The surface our binder covers runs from a helix near the target's N-terminus, across a loop and a short strand, to a neighbouring loop and the C-terminal helix. The target is ribosome-binding factor A from Oscillospiraceae, and the binder is a nanobody.

Here is the target: MASTKIERLNEDIKRELISIVSQMKDPRLDCFLTIMRVETAPDLTNAKVHISVLEGDQACEDAIKALKKGQGFIRGELSKRLHIKRSPEFTFVKDEGAAYAQKINEILRNINKNDN

And here is the starting nanobody: EVQLVESGGGLVQPGGSLRLSCAASGGSISYKPTGWFRQAPGKEREFVAAINLRAGKTAYADSVKGRFTISADNSKNTAYLQMNSLKPEDTAVYYCAKESRANDFDWGQGTLVTVSS

The predicted pose of the binder on its target:
Amino acid sequence: MASTKIERLNEDIKRELISIVSQMKDPRLDCFLTIMRVETAPDLTNAKVHISVLEGDQACEDAIKALKKGQGFIRGELSKRLHIKRSPEFTFVKDEGAAYAQKINEILRNINKNDN
Amino acid sequence: EVQLVESGGGLVQPGGSLRLSCAASGGSISYKPTGWFRQAPGKEREFVAAINLRAGKTAYADSVKGRFTISADNSKNTAYLQMNSLKPEDTAVYYCAKESRANDFDWGQGTLVTVSS
Repeated sequence: MASTKIERLNEDIKRELISIVSQMKDPRLDCFLTIMRVETAPDLTNAKVHISVLEGDQACEDAIKALKKGQGFIRGELSKRLHIKRSPEFTFVKDEGAAYAQKINEILRNINKNDN
Repeated sequence: EVQLVESGGGLVQPGGSLRLSCAASGGSISYKPTGWFRQAPGKEREFVAAINLRAGKTAYADSVKGRFTISADNSKNTAYLQMNSLKPEDTAVYYCAKESRANDFDWGQGTLVTVSS
């Protein structure tokens, strides 16, 4: 139940990233994309964002390039939404080790949380 | 919220063919990807195929490449899954899904495909 300050920040960033990424228009983001986890550095300057794309590795790599290109937009939006002066710099990486079933279960589990 | 209705499931012999349809309403088939997933008895739901009309791209799970073809007809707001060379291992409930946003999908009710002698 209780979370550390970093763990709560990671949860808040993940929630906002889901919304922010969904607003981005780059066609490379038109895929079945899941944000699996966010890991913010203790000094709050950087965060790693683990991405899964069901279409496969090439589609995931393309999505990561689009996210990297859009980092300024993402950070600007995040700062506004979380009311922070400076968002961490994001590194978007392919999520390693997640099976298709685990990825789909994450999507199904989050439907009720996000859709309300 | 996009509503999805699958149809076209049924009983078919190994080596046969079947075409599934996914009719969408409440949103355009051309916005965001549309995909097919399946769930066999006792197994977890797995990805089958996806189409991104704006990018003109398709993707397939390795287990169905060369046998299944996903397509879409924007004028009918409908996606299709052509399934050829069907095997007993393809027996599953097939679900259509459409991404509403990252981490969130709209799902259809499913249509049963049984491949059996």

The structures and binding effects we discuss all come from structure prediction, so take them as plausible guesses that nobody has measured. Numbering runs sequentially along each chain, without an antibody scheme. Each step modifies the baseline, meaning the best design so far, and is judged against it.

We begin in CDR3 with E99->D, shortening a glutamate that rests against the target's F32. With this swap, predicted affinity holds steady. The aspartate still reaches F32 and carries the same charge, which may be why so little changes. We keep the starting design.

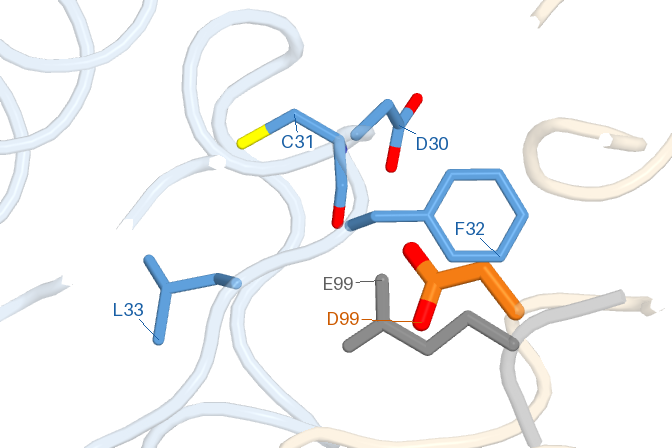
E99->D beside the target's D30, C31, F32 and L33, with the old side chain gray, the new one orange and target residues blue. Each close-up shows one of several predicted models, with close polar atoms joined by dashes; the text counts only contacts that most of the models share.

Now take N103->L with F105->I, both in CDR3. The asparagine packs against the target's I18, T34 and I35 and hydrogen-bonds to the backbone at L33 and I35, while the phenylalanine contacts the target's F32 and I107. Our calculations indicate that the pair strongly disfavors complex formation. No reliable pose emerges. Lost hydrogen bonding is a plausible cause, but we cannot separate the two swaps.

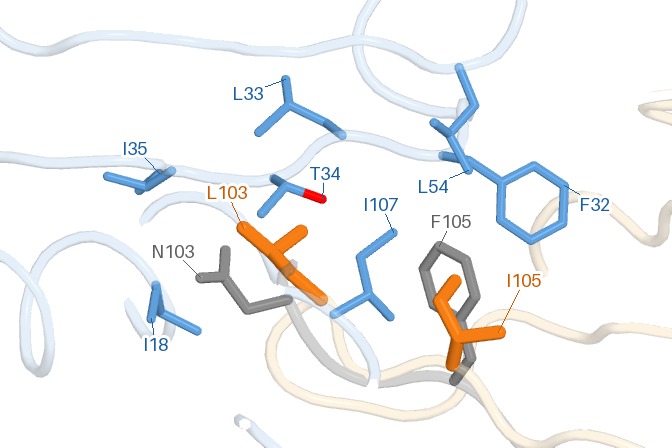
N103->L and F105->I with the target's I18, F32, L33, T34, I35 and I107.

Between those positions, D104->E lengthens a residue that only grazes the target's N110 and N114. This probably makes no difference to binding. The glutamate just brushes N110, so either acid seems to contribute little, and the baseline stands.

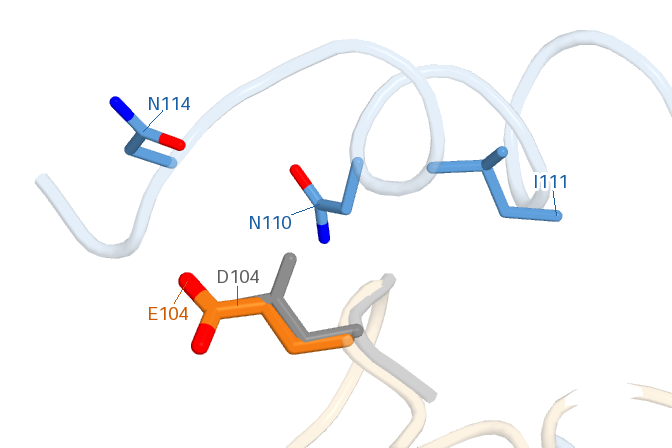
D104->E near the target's N110, I111 and N114.

Next comes N103->A alone, trimming the asparagine that lies along the target's L33 to I35 strand. Predicted affinity falls sharply, and again the model cannot place the binder with confidence. This time we can attribute the loss to one position. Alanine keeps its backbone, so the asparagine side chain is presumably what secures CDR3 against the strand.

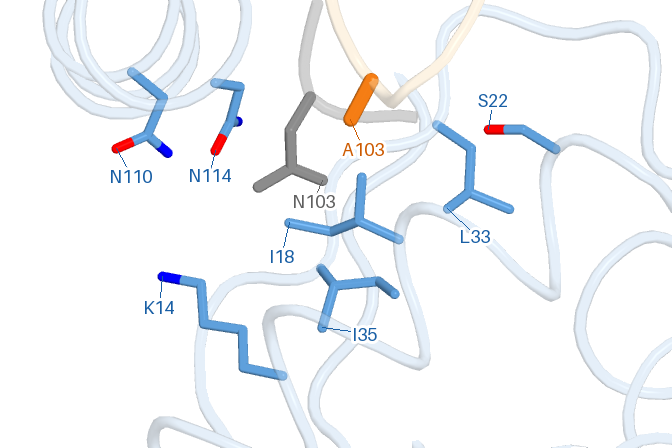
N103->A laid onto the earlier design's pose, with the target's I18, S22, L33 and I35.

With E99->R, we reverse the charge of the binder residue that leans on the target's F32. Our calculations indicate that this favors complex formation. Arginine keeps that contact and adds hydrogen bonds to the target's backbone at L29 and C31. Its long side chain can donate to carbonyl oxygens, which neither acid can do, and that likely explains the gain. R99 joins the baseline.

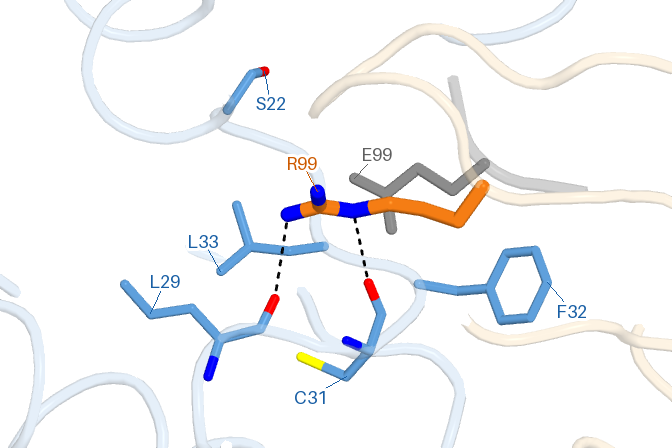
E99->R with the target's S22, L29, C31, F32 and L33.

We then pair A59->Q in CDR2 with F105->M in CDR3. The alanine touches the target's E55, and the phenylalanine sits against the target's F32 and I107. Together they probably leave binding unchanged. Both new residues keep the same partners, suggesting that flexible methionine can stand in for the ring. Neither swap is carried forward from this step.

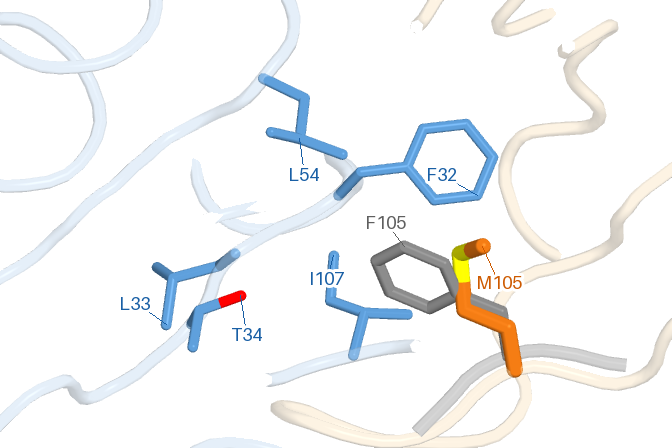
F105->M among the target's F32, L33, T34, L54 and I107.

Over in CDR1, K32->G removes a lysine that, in the current baseline, forms a salt bridge with the target's D30. Modelled affinity stays about level. Glycine hardly reaches D30, but the binder's N52 picks up a hydrogen bond to it, which may compensate. The baseline keeps its lysine.

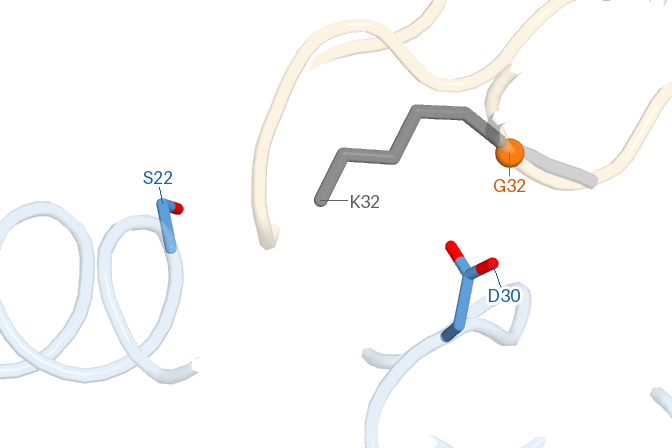
K32->G near the target's S22 and D30.

Consider P33->F together with N103->K. The CDR1 proline nestles against the target's D30, C31 and F32, while the asparagine holds the target's strand and also makes a backbone hydrogen bond to N110. The calculations indicate that this combination heavily disfavors the complex, leaving no trustworthy pose. Given the alanine result, losing the asparagine could be enough, so we learn little about the phenylalanine.

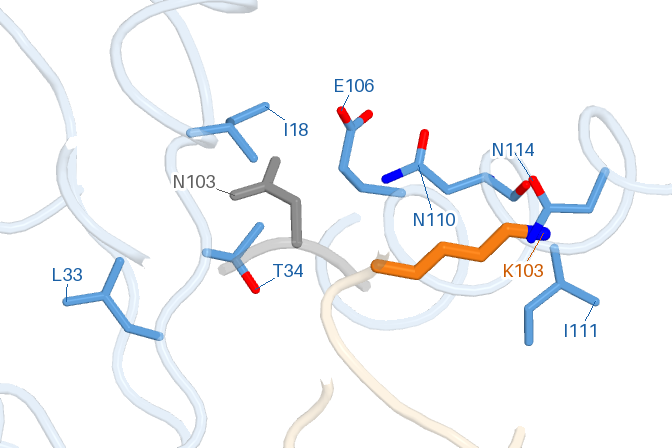
N103->K laid onto the earlier design's pose, with the target's I18, L33, T34 and N110.

Another pair is D104->H with F105->M. The aspartate skims the target's N110, and the phenylalanine lies against the target's F32 and I107. These swaps probably improve binding. Histidine now packs against the target's N112, while methionine contacts F32 and I111 and makes a backbone hydrogen bond to N112. A better fit along the C-terminal helix may be the reason. Methionine was in a neutral pair earlier, but neither swap is tested alone, so they share the credit and both enter the baseline.

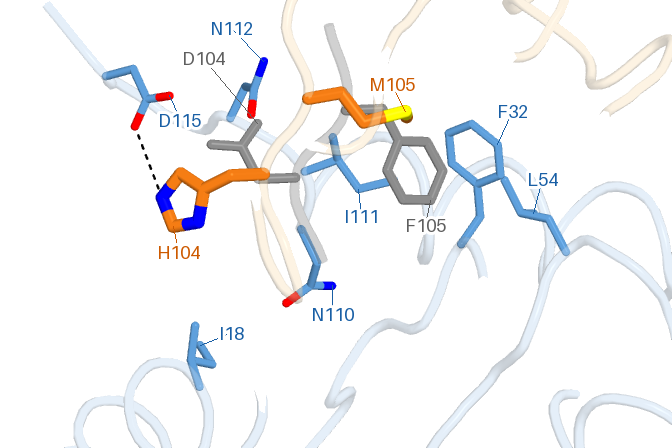
D104->H and F105->M with the target's F32, N110, I111 and N112.

Still in CDR3, A102->N replaces an alanine that touches the target's I18 and hydrogen-bonds through its backbone to S22. Predicted affinity drops steeply. The new asparagine makes only glancing contact with S22, and the binder's N103 loses its hydrogen bonds to the target's strand. A polar amide seems ill suited to this hydrophobic spot, and it apparently dislodges its neighbour too.

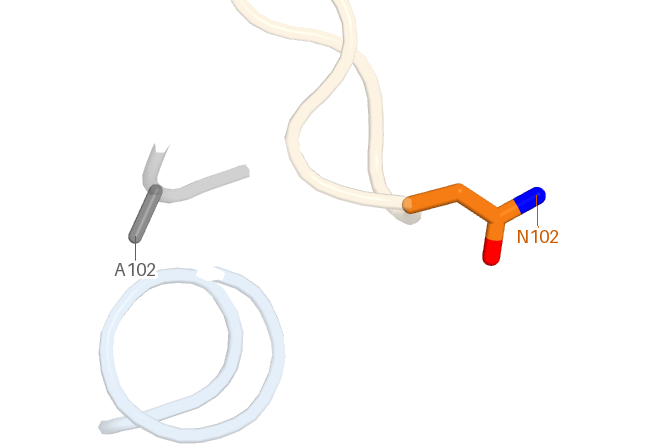
A102->N with the old binder laid onto the new pose, where no target residue is close enough to be drawn.

In CDR2, A50->G takes away a methyl group that contacts the target's F32 and E55. Our calculations indicate that this is neutral toward complex formation. Glycine is left with a faint touch on F32, but the binder's framework F47 now packs against that ring, perhaps making up the difference. Alanine stays.

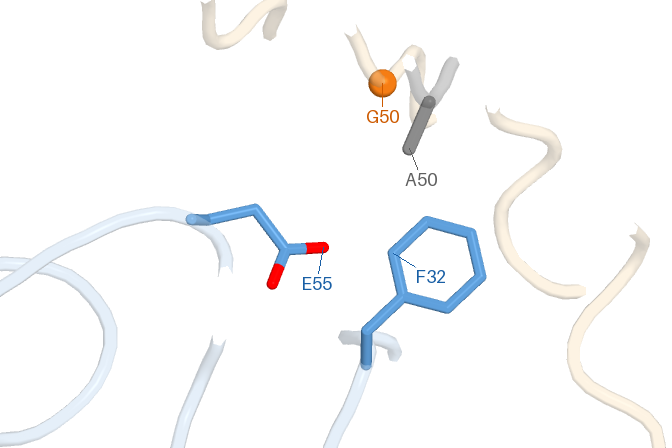
A50->G beside the target's F32 and E55.

Also in CDR2, R54->Y replaces an arginine salt-bridged to the target's D30. Binding is probably unaffected. Tyrosine finds no lasting contact, so the bridge appears dispensable, possibly because it is exposed to water and the binder's K32 can still pair with D30. The baseline is unchanged.

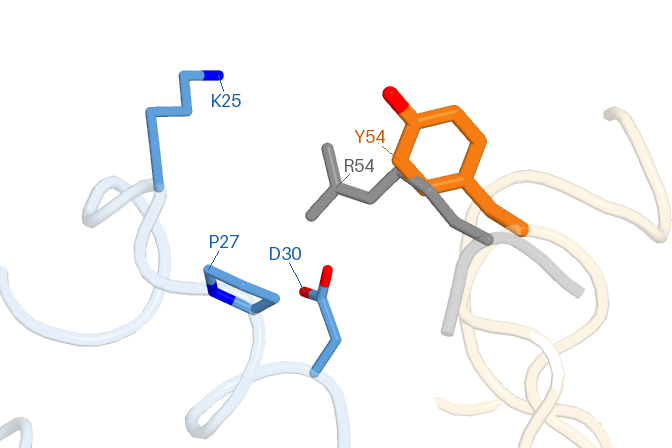
R54->Y near the target's K25, P27 and D30.

We return to the binder's alanine beside the target's I18 and S22, with A102->V. The modelled affinity rises. Valine keeps the backbone hydrogen bond to S22 and packs against the target's I18, V21, S22, L33 and I35, while the binder's R99 gains a salt bridge to D30. Valine is close to asparagine in size but nonpolar, so it likely fills a hydrophobic hollow between helix and strand that the amide could not use. We carry V102 forward.

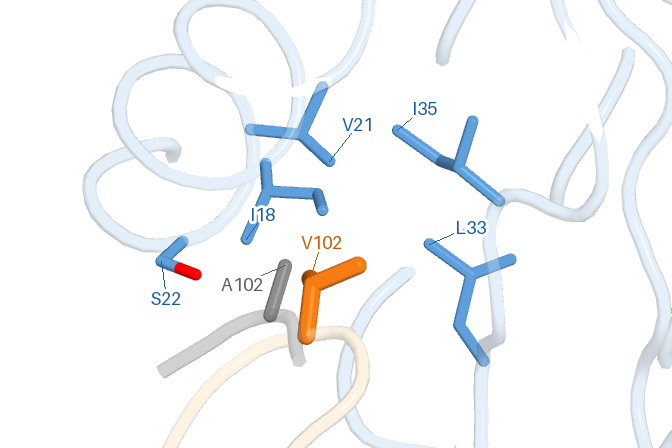
A102->V among the target's I18, V21, S22, L33 and I35.

Now P33->W changes, on its own, the CDR1 proline that sits against the target's D30, C31 and F32. By our calculations, this strongly disfavors the complex. Tryptophan contacts C31, F32 and E55 and even hydrogen-bonds to E55, but the pose shifts. The binder's K32 loses its salt bridge, and its A50 comes off the target's F32. The ring is presumably too bulky for the original fit.

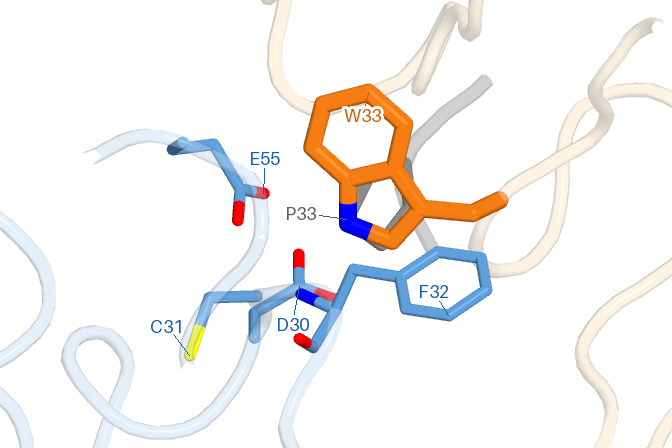
P33->W with the target's D30, C31, F32 and E55.

With R99->N, we shorten the arginine that engages the target's loop from L29 through F32. This probably impairs binding. Asparagine keeps the F32 contact and the hydrogen bond to C31, but loses the bond to L29 and the salt bridge with D30. Reach and positive charge seem to be what set arginine apart, so we retain it.

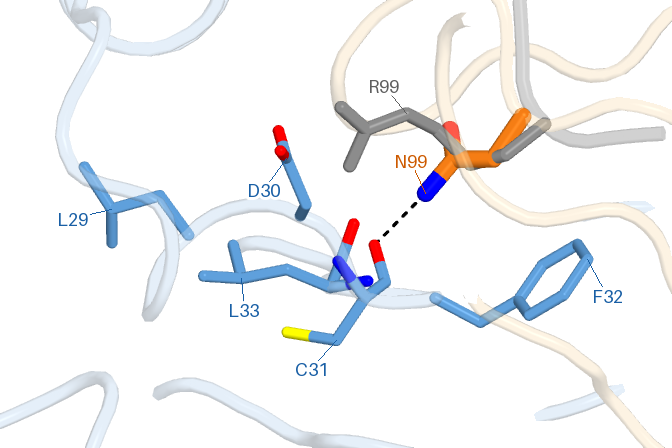
R99->N along the target's L29, D30, C31, F32 and L33.

Back in CDR1, G35->V adds a side chain where glycine scarcely meets the target's F32. Predicted affinity falls. Valine does pack against F32, but the binder's R99 loses its salt bridge and N103 loses its backbone hydrogen bond to the target's L33. The added bulk may push more valuable contacts out of alignment, and glycine remains.

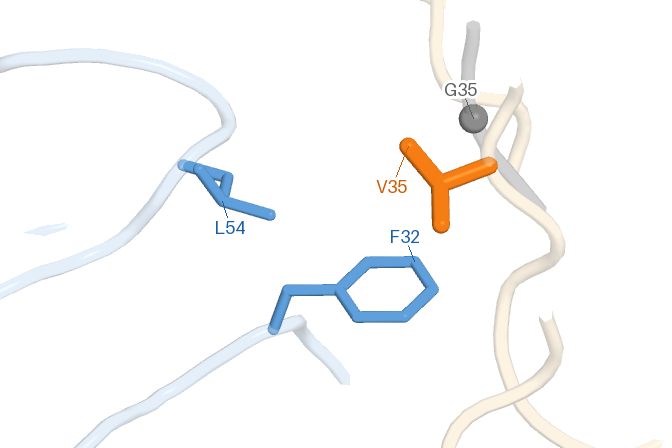
G35->V near the target's F32 and L54.

Then there is H104->K, replacing a histidine that in this baseline rests on the target's N110. The calculations indicate that it disfavors complex formation. Lysine only flits past the target's N110, I111 and the tail from N114 to N116. A compact ring may settle here more readily than a long, mobile chain, though the contacts offer little more explanation.

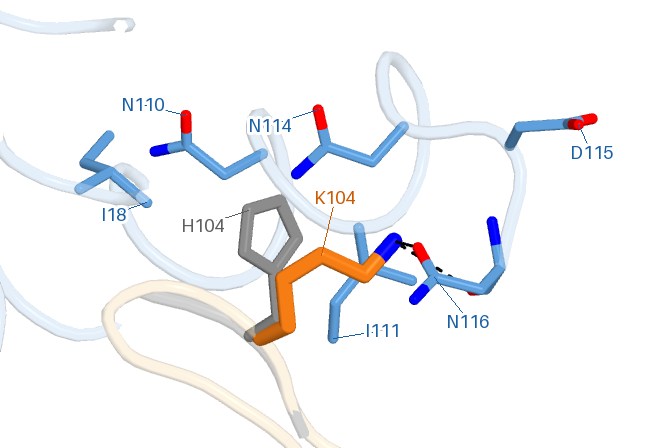
H104->K with the target's N110, I111, N114, D115 and N116.

That leaves us with the best design, which carries E99->R, A102->V, D104->H and F105->M, all in CDR3. It is predicted to bind far better than the starting nanobody, with a confidently modelled interface.

Here is its sequence: EVQLVESGGGLVQPGGSLRLSCAASGGSISYKPTGWFRQAPGKEREFVAAINLRAGKTAYADSVKGRFTISADNSKNTAYLQMNSLKPEDTAVYYCAKRSRVNHMDWGQGTLVTVSS

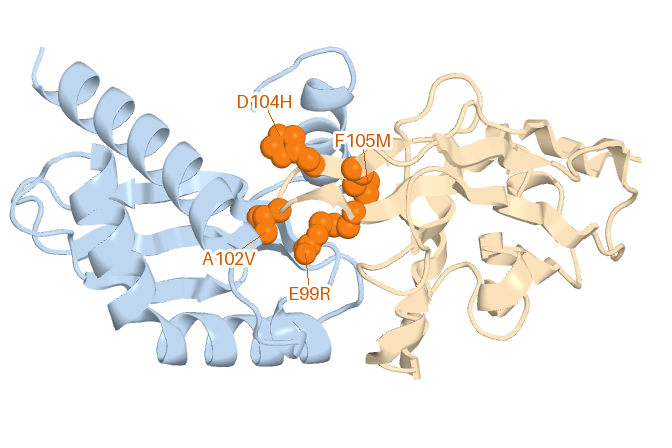
The whole final complex, with the target pale blue, the binder pale orange and the side chains that differ from the start as orange spheres.

So what does this target want from a binder? The predictions favor a CDR3 with a long, positive hydrogen-bond donor at 99 for the target's L29 to C31 loop, and a compact hydrophobic side chain at 102 for the hollow around the target's I18, V21, L33 and I35. They favor asparagine at binder position 103, against the target's strand, since every variant replacing it loses a dependable pose. Next to it, they favor histidine at 104 paired with methionine at 105, toward the C-terminal helix and the target's F32. The framework's F37, F47 and W107 supply further hydrophobic contact, though no step tests them.

The predictions also favor leaving room around the target's F32 by keeping the binder's P33 and G35 small. They are largely indifferent to losing the binder's A50 methyl group, or either the K32 or the R54 salt bridge singly. What they warn against is a polar amide at binder position 102, lysine at 104, and bulk that wins a local contact while disturbing the fit around it.